User: What is the target, and where does this 94-residue minibinder sit on it?

Target: MHCGADERAGPEYRIDMEKIGFNRKNIIFVVSGPSGVGKTVICKRVLSIVDGLEFSVSTTSRSPREGEIEGIDYYFVSNKKFNEMIDDNMFIEYAVVHGKMYGTTRKEIERVIGGKKDALLDIDTQGAEQIKNVYPSAVLIFIVPPDFETLKERILKREGTINADIKRRLEKAREEIAKAKNYEYIVVNKELEDAVISLKGIIRAERCSTKHLL

Starting binder: MDEDLTAEEASDRLSEIAERMDEDGSLSEEDKEFILRNMNRSDYDDENEKNYLKALKYYLIGDEKKSRAFYKRIPKDSVYGKSFIEEYFPELAQ

Predicted starting complex, target first:
Amino acid sequence: MHCGADERAGPEYRIDMEKIGFNRKNIIFVVSGPSGVGKTVICKRVLSIVDGLEFSVSTTSRSPREGEIEGIDYYFVSNKKFNEMIDDNMFIEYAVVHGKMYGTTRKEIERVIGGKKDALLDIDTQGAEQIKNVYPSAVLIFIVPPDFETLKERILKREGTINADIKRRLEKAREEIAKAKNYEYIVVNKELEDAVISLKGIIRAERCSTKHLL
Amino acid sequence: MDEDLTAEEASDRLSEIAERMDEDGSLSEEDKEFILRNMNRSDYDDENEKNYLKALKYYLIGDEKKSRAFYKRIPKDSVYGKSFIEEYFPELAQ
């Protein structure tokens, strides 16, 4: 079955460390990546196998899609309500994606990190930058598509014919590379299970790091 | 049929189209027709949202010049302006 909870870096490990005088801050993990990269699936898998990790529920101005549940997938609000929340300084980060607004409220962050749990945020690069500005210790993780390395190699090639579709993908890849450089970790999602293992490994390593000690 | 959609429903559909474009790299004929039928939709309360959505519609159908014209109407310090340039013209982000 799954290898179980990370008993060496999970909740019991944290309690044991506190008993010998090592207390740490709750860690904010931010996962970003292009649409369609499998980010949501990876995050959900990691949440199911890593103890002491809580998902931060975003607020959005778009309507719920089939199967989405208020308070679990998103807090759904009207466009008008979202703007009122902006005016009231209720968001720690927000952005427009594909014409709809997404954000993380200060209340939601306080809810998630108010206990002995670490937070997992699934947000775009604009939101990640805003989070890092408020929480410099936030751990930024960027997930890239399985063909990213191949496409990158073709971008670096000076020879061959480039058509309009390839040119657009190359320009988009260049921008993703530029944004990913501000992230501390890159995870290549070629096989879902390997990407899950990589994200779990990053979380486990960060939980052991002295940089988060109080 | 589209004339029966609220502004919110229309922008929800456009958001789904944009997401599919990012994932698939292509625009179906049905999606293109929806964009064209809704190109001049004006029933959005927020002027910055309206200009963002128009810029997005032109971007998706490949009219970069018109997309940029509507983007320029959005104040640079608005989240709509920042988000649009970051997503669609990131080489111009400053």

Model: The target is a bacterial guanylate kinase. The site centres on its strand and loop residues from Val96 to Lys100, with Ser63 and Arg65 nearby, and binder helices 1, 3 and 5 gather around it. Every structure and effect here is predicted, and none is measured.

User: With the starting binder as the baseline, is p.Ala18Val + p.Leu53Glu harmful or helpful?

Model: Very harmful, the predictions say. Binder Val18 still rests against target His98, and Glu53, like the leucine, only grazes target Gly99. However, binder Ser15 and Leu56 stop packing against His98, so the branched valine may crowd that loop.

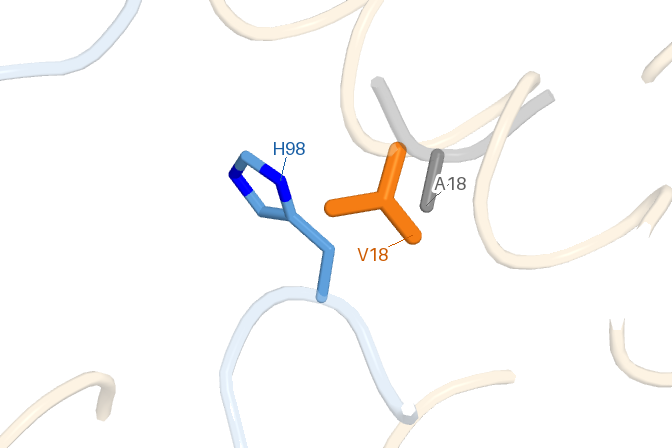
Binder p.Ala18Val beside target His98, with the old side chain gray, the new one orange and the target blue. Each close-up shows one of several predicted models, with close polar atoms joined by dashes; the description keeps to bonds found in a majority of the models.

User: Does the p.Glu16Lys + p.Glu23Arg + p.Tyr80Ala variant hold the target more tightly?

Model: Seemingly not; its predicted grip loosens sharply. No reliable pose emerges. Alanine removes the ring that binder Tyr80 lays against target Val96, while helix 1 undergoes charge reversals, including at Glu23 beside target Ser35 and Gly36. Either could matter.

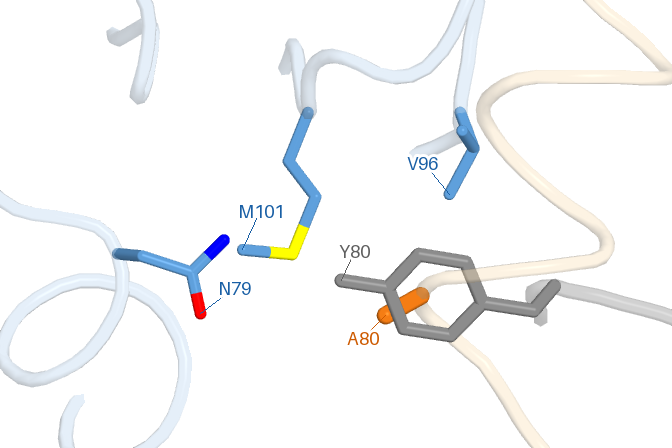
Binder p.Tyr80Ala, overlaid on the baseline pose, with target Asn79, Val96 and Met101.

User: Characterise the effect of p.Glu8Gln + p.Ala18Tyr + p.Leu53Ile on binding.

Model: Unfavourable: modelled binding suffers. Binder position 8 switches its hydrogen bond from target Ser63 to the Ser61 backbone, and Ile53 stays peripheral. Binder Tyr18 touches target His98, but Ser15 and Leu56 again lose their packing there, suggesting crowding.

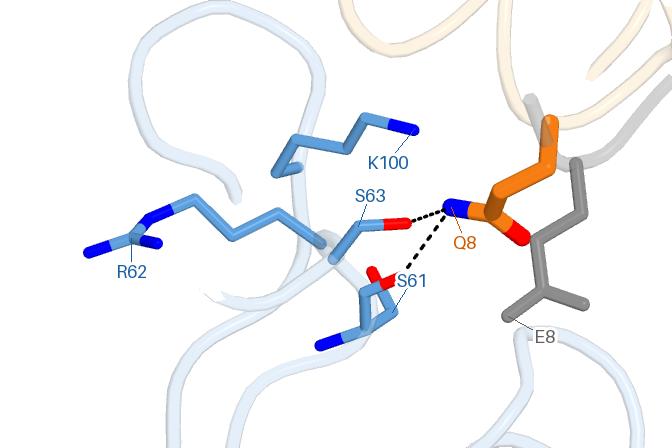
Binder p.Glu8Gln with target Ser61, Arg62, Ser63 and Lys100.

User: Is p.Ser15Gln + p.Ala18Gly + p.Glu86His harmful or helpful?

Model: Neither, by prediction, so the baseline stays. Binder Gln15 hydrogen-bonds to target Arg65 and Tyr102, the Gly18 backbone to target His98, and His86 to target Thr125. Losses may offset this: binder positions 15 and 52 give up their bonds to the target loop's backbone.

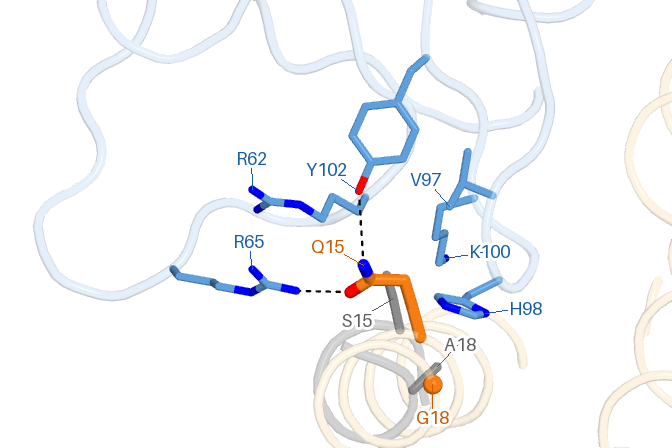
Binder p.Ser15Gln + p.Ala18Gly with target Arg65, His98, Lys100 and Tyr102.

User: Does p.Asp12Trp + p.Leu53His + p.Tyr80Ile give a tighter hold?

Model: Seemingly not; the computed grip is far looser, and the binder's placement is uncertain. Binder Asp12 hydrogen-bonds to target Ser63 and forms a salt bridge with target Lys100. Bulky, neutral tryptophan probably cannot take that role, though the other mutations may contribute.

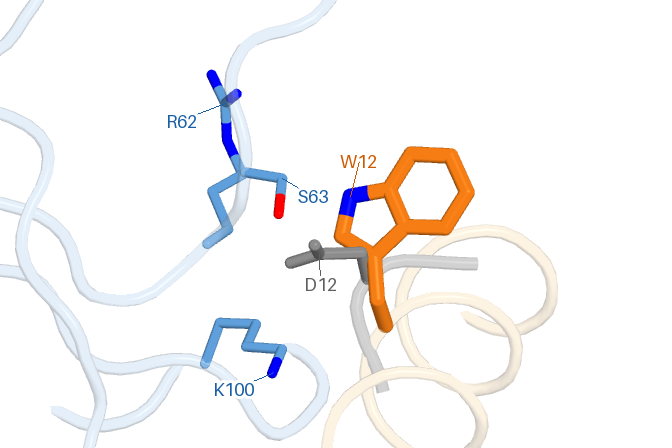
Binder p.Asp12Trp with target Arg62, Ser63 and Lys100.

User: Characterise the effect of p.Glu19Phe + p.Tyr80Trp.

Model: Favourable: predicted binding improves, and this variant becomes the baseline. Binder position 19 gives up its salt bridge with target Arg65, but its new ring covers Val97 as well as His98. Binder Trp80 extends the tyrosine's contact with target Val96 to Gly99 and Met101, and binder Tyr52 and Tyr88 gain hydrogen bonds to His98. Broader burial of the loop plausibly helps, though neither mutation is tested alone.

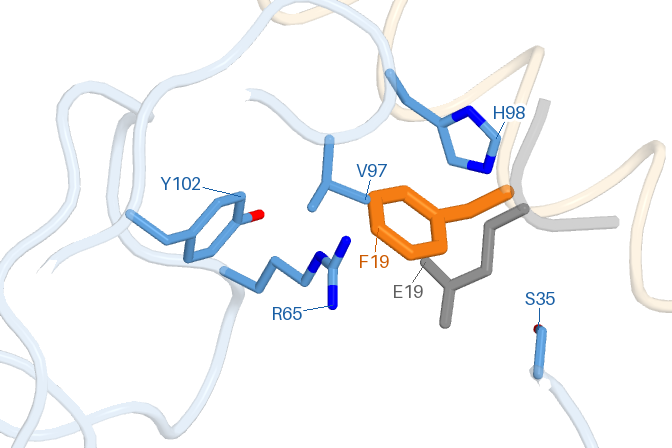
Binder p.Glu19Phe with target Arg65, Val97 and His98.

User: Is p.Glu16Val + p.Ala18Asn + p.Asp22Asn harmful or helpful?

Model: Strongly harmful in the prediction, which yields no dependable pose. Binder Ala18 and Asp22 both meet target His98. Asparagine may be too large for the first position and a weaker hydrogen-bond acceptor at the second.

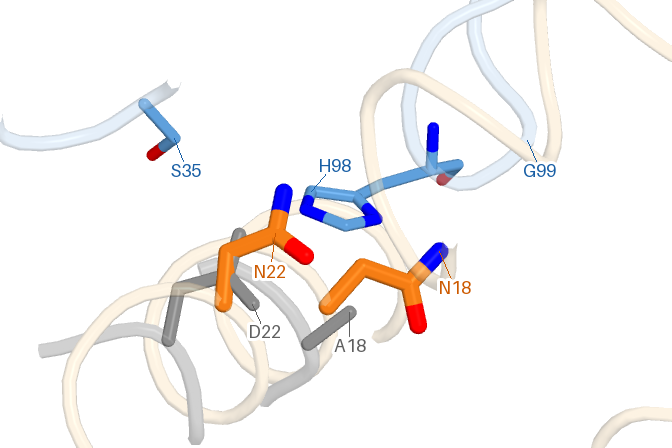
Binder p.Ala18Asn + p.Asp22Asn, overlaid on the baseline pose, with target Ser35, His98 and Gly99.

User: Does the p.Leu56Phe + p.Glu64Asp variant hold on more tightly?

Model: Seemingly not; its modelled grip weakens greatly. Binder Phe56 reaches target Gly99 as well as His98, and position 64 gains a salt bridge with target Arg168. Yet binder Phe19, Tyr52 and Trp80 all lose contacts around the central loop, perhaps displaced by the new ring.

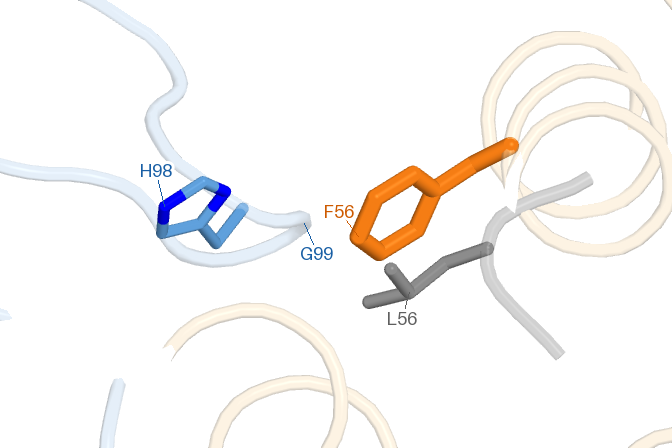
Binder p.Leu56Phe with target His98 and Gly99.

User: Characterise the effect of p.Phe19His + p.Glu87Asp + p.Tyr88Leu.

Model: Very unfavourable: computed binding falls steeply, with no trustworthy pose. The original binder residues all lie against target His98. Histidine is more polar than phenylalanine, aspartate is shorter than glutamate, and leucine lacks tyrosine's hydroxyl, so the enclosure probably opens.

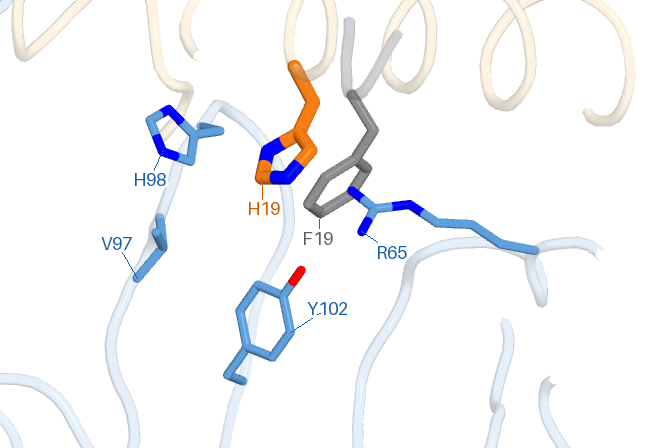
Binder p.Phe19His with target Arg65, Val97, His98 and Tyr102.

User: Is p.Tyr52Asn + p.Glu86Arg harmful or helpful?

Model: It is predicted to be very harmful, and the pose is unresolved. Binder Tyr52 spans target Val96, His98 and Gly99 and bonds to the loop's backbone, a reach asparagine probably lacks. Binder Arg86 also puts a positive charge where glutamate pairs with target Lys179.

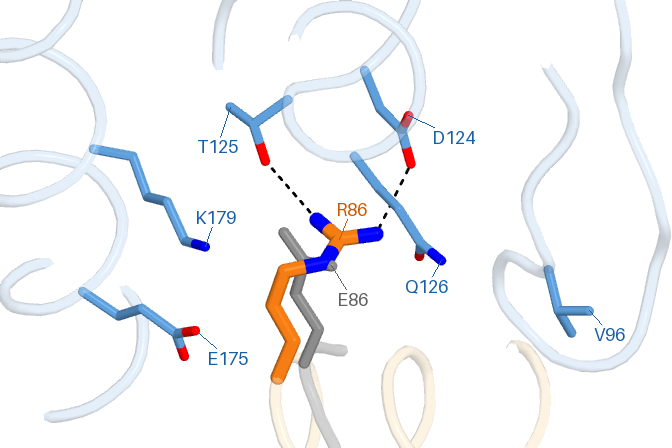
Binder p.Glu86Arg with target Thr125, Gln126 and Lys179.

User: Does p.Ala18Gln + p.Phe19Trp tighten the hold?

Model: Seemingly not; the expected grip loosens. Binder Gln18 keeps contact with target His98, but Trp19 only brushes it and loses the phenylalanine's packing on target Val97. The larger pair may not fit this close to the loop.

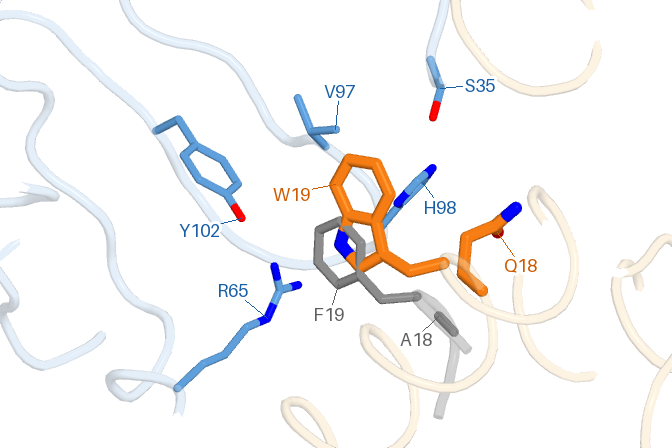
Binder p.Ala18Gln + p.Phe19Trp with target Ser35, Arg65, Val97 and His98.

User: Characterise the effect of p.Glu8Ser + p.Glu49Asp + p.Ser83Ala.

Model: Unfavourable: predicted binding suffers badly, and no clear pose remains. Alanine lacks the hydroxyl of binder Ser83, which hydrogen-bonds to target Gln126 and the Val96 backbone. Shortening binder Glu49 may also break its bond to target Asn79.

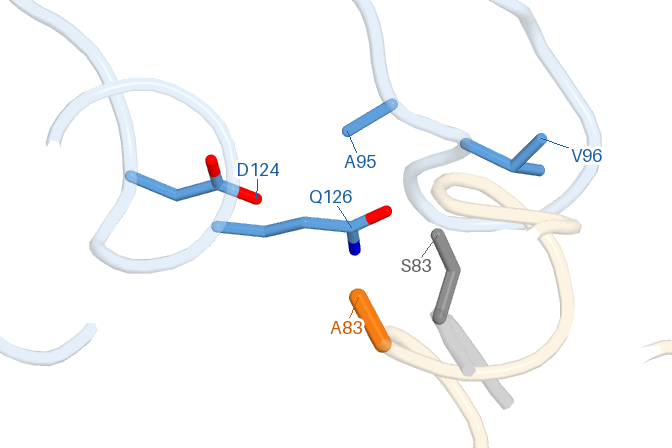
Binder p.Ser83Ala, overlaid on the baseline pose, with target Ala95, Val96 and Gln126.

User: Is p.Phe19Leu + p.Tyr88Arg harmful or helpful?

Model: Severely harmful, as modelled. Binder Leu19 touches target His98 but no longer Val97, and binder Arg88 loses the tyrosine's packing and hydrogen bond with His98. The binder shifts, suggesting that these rings together help seat it.

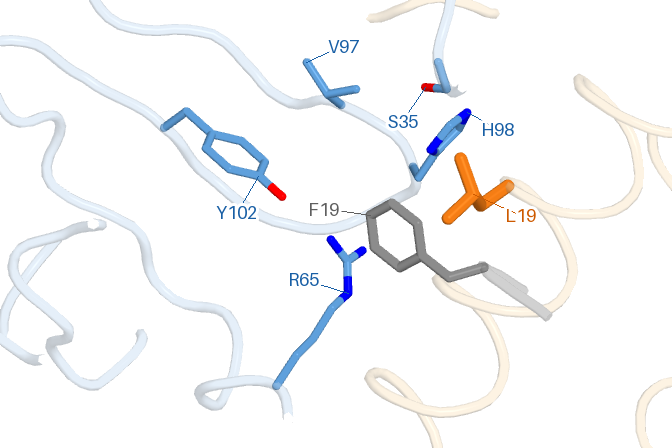
Binder p.Phe19Leu with target Arg65, Val97 and His98.

User: Does the p.Ser15Asn + p.Met39Ile + p.Glu86His variant hold on more tightly?

Model: Seemingly yes; its predicted grip tightens, making it the baseline. Binder Asn15 keeps the serine's bond to the target His98 backbone and adds bonds to Arg65, Tyr102 and the Val97 backbone. An amide both donates and accepts hydrogen bonds, which may suit this polar patch. Binder His86 trades the salt bridge with target Lys179 for a bond to Thr125 and contact with Gln126. Binder position 39 has no lasting target contact before or after.

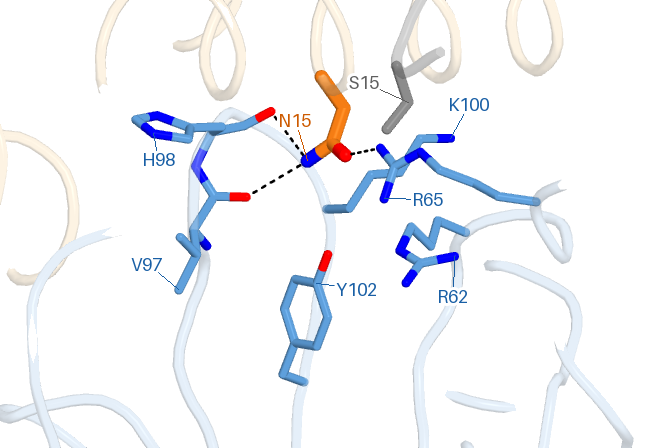
Binder p.Ser15Asn with target Arg65, Val97, His98 and Tyr102.

User: Characterise the effect of p.Glu8Asn + p.Ala18Gly + p.Glu87Arg.

Model: Favourable: computed binding improves, and these mutations join the baseline. Binder Glu87 pairs with target Lys179 but sits near the like-charged Asp124, whereas Arg87 forms a salt bridge with that aspartate. Binder Asn8 turns glancing contact into hydrogen bonds with target Ser63 and Lys100. Binder Gly18 replaces alanine's packing on target His98 with a backbone hydrogen bond. Their separate shares are unknown.

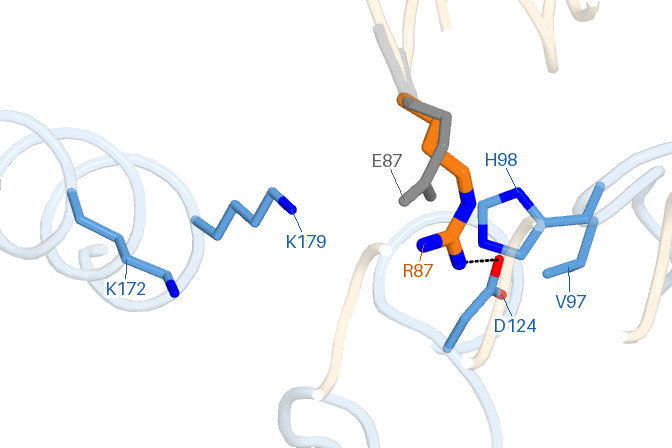
Binder p.Glu87Arg with target His98, Asp124 and Lys179.

User: Is p.Glu49Pro + p.Lys82Asp + p.Arg87Lys harmful or helpful?

Model: Very harmful, by prediction, with no settled pose. Proline may distort binder helix 3 and cannot keep the glutamate's bond to target Asn79. Binder Lys87 stays positive but may reach target Asp124 less well, while Asp82 reverses a charge near target Gln126.

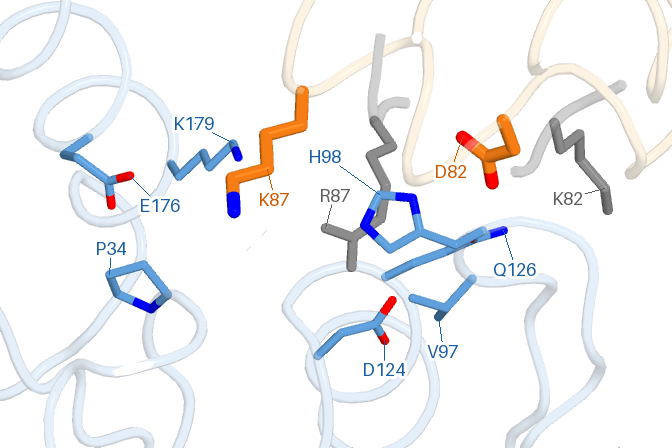
Binder p.Lys82Asp + p.Arg87Lys, overlaid on the baseline pose, with target Asp124, Gln126 and Lys179.

User: Which design comes out best overall?

Model: The current baseline, which is predicted to bind far better than the start and has a confidently modelled interface. It carries p.Glu8Asn + p.Ser15Asn + p.Ala18Gly + p.Glu19Phe + p.Met39Ile + p.Tyr80Trp + p.Glu86His + p.Glu87Arg.

Final binder: MDEDLTANEASDRLNEIGFRMDEDGSLSEEDKEFILRNINRSDYDDENEKNYLKALKYYLIGDEKKSRAFYKRIPKDSVWGKSFIHRYFPELAQ

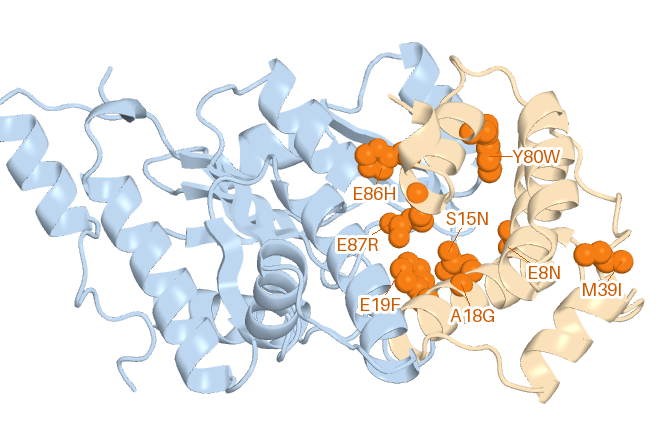
The final complex, with the target pale blue, the binder pale orange and side chains that differ from the start as orange spheres.

User: What does this target want from a binder?

Model: The predictions favour a snug enclosure of target Val96 to Gly99, though every variant combines mutations, so individual roles are inferred. The binder supplies aromatics at Phe19, Tyr52, Trp80 and Tyr88, aliphatic packing at Leu56 and Val79, and a minimal residue at Gly18.

Around that core, they favour matched polar groups. Binder Asn8 and Asp12 engage target Ser63 and Lys100, and binder Asn15 links the loop's backbone to target Arg65 and Tyr102. Binder Asp22, Glu49, Ser83 and His86 hydrogen-bond to target His98, Asn79, Gln126 and Thr125 respectively, and binder Arg87 pairs with target Asp124.

They disfavour variants that put anything larger than alanine at binder position 18, replace Phe19, enlarge Leu56, remove the rings at 52, 80 or 88, or strip the polar groups from 12 or 83. A new contact at the edge is unlikely to repay a disturbed fit around target His98.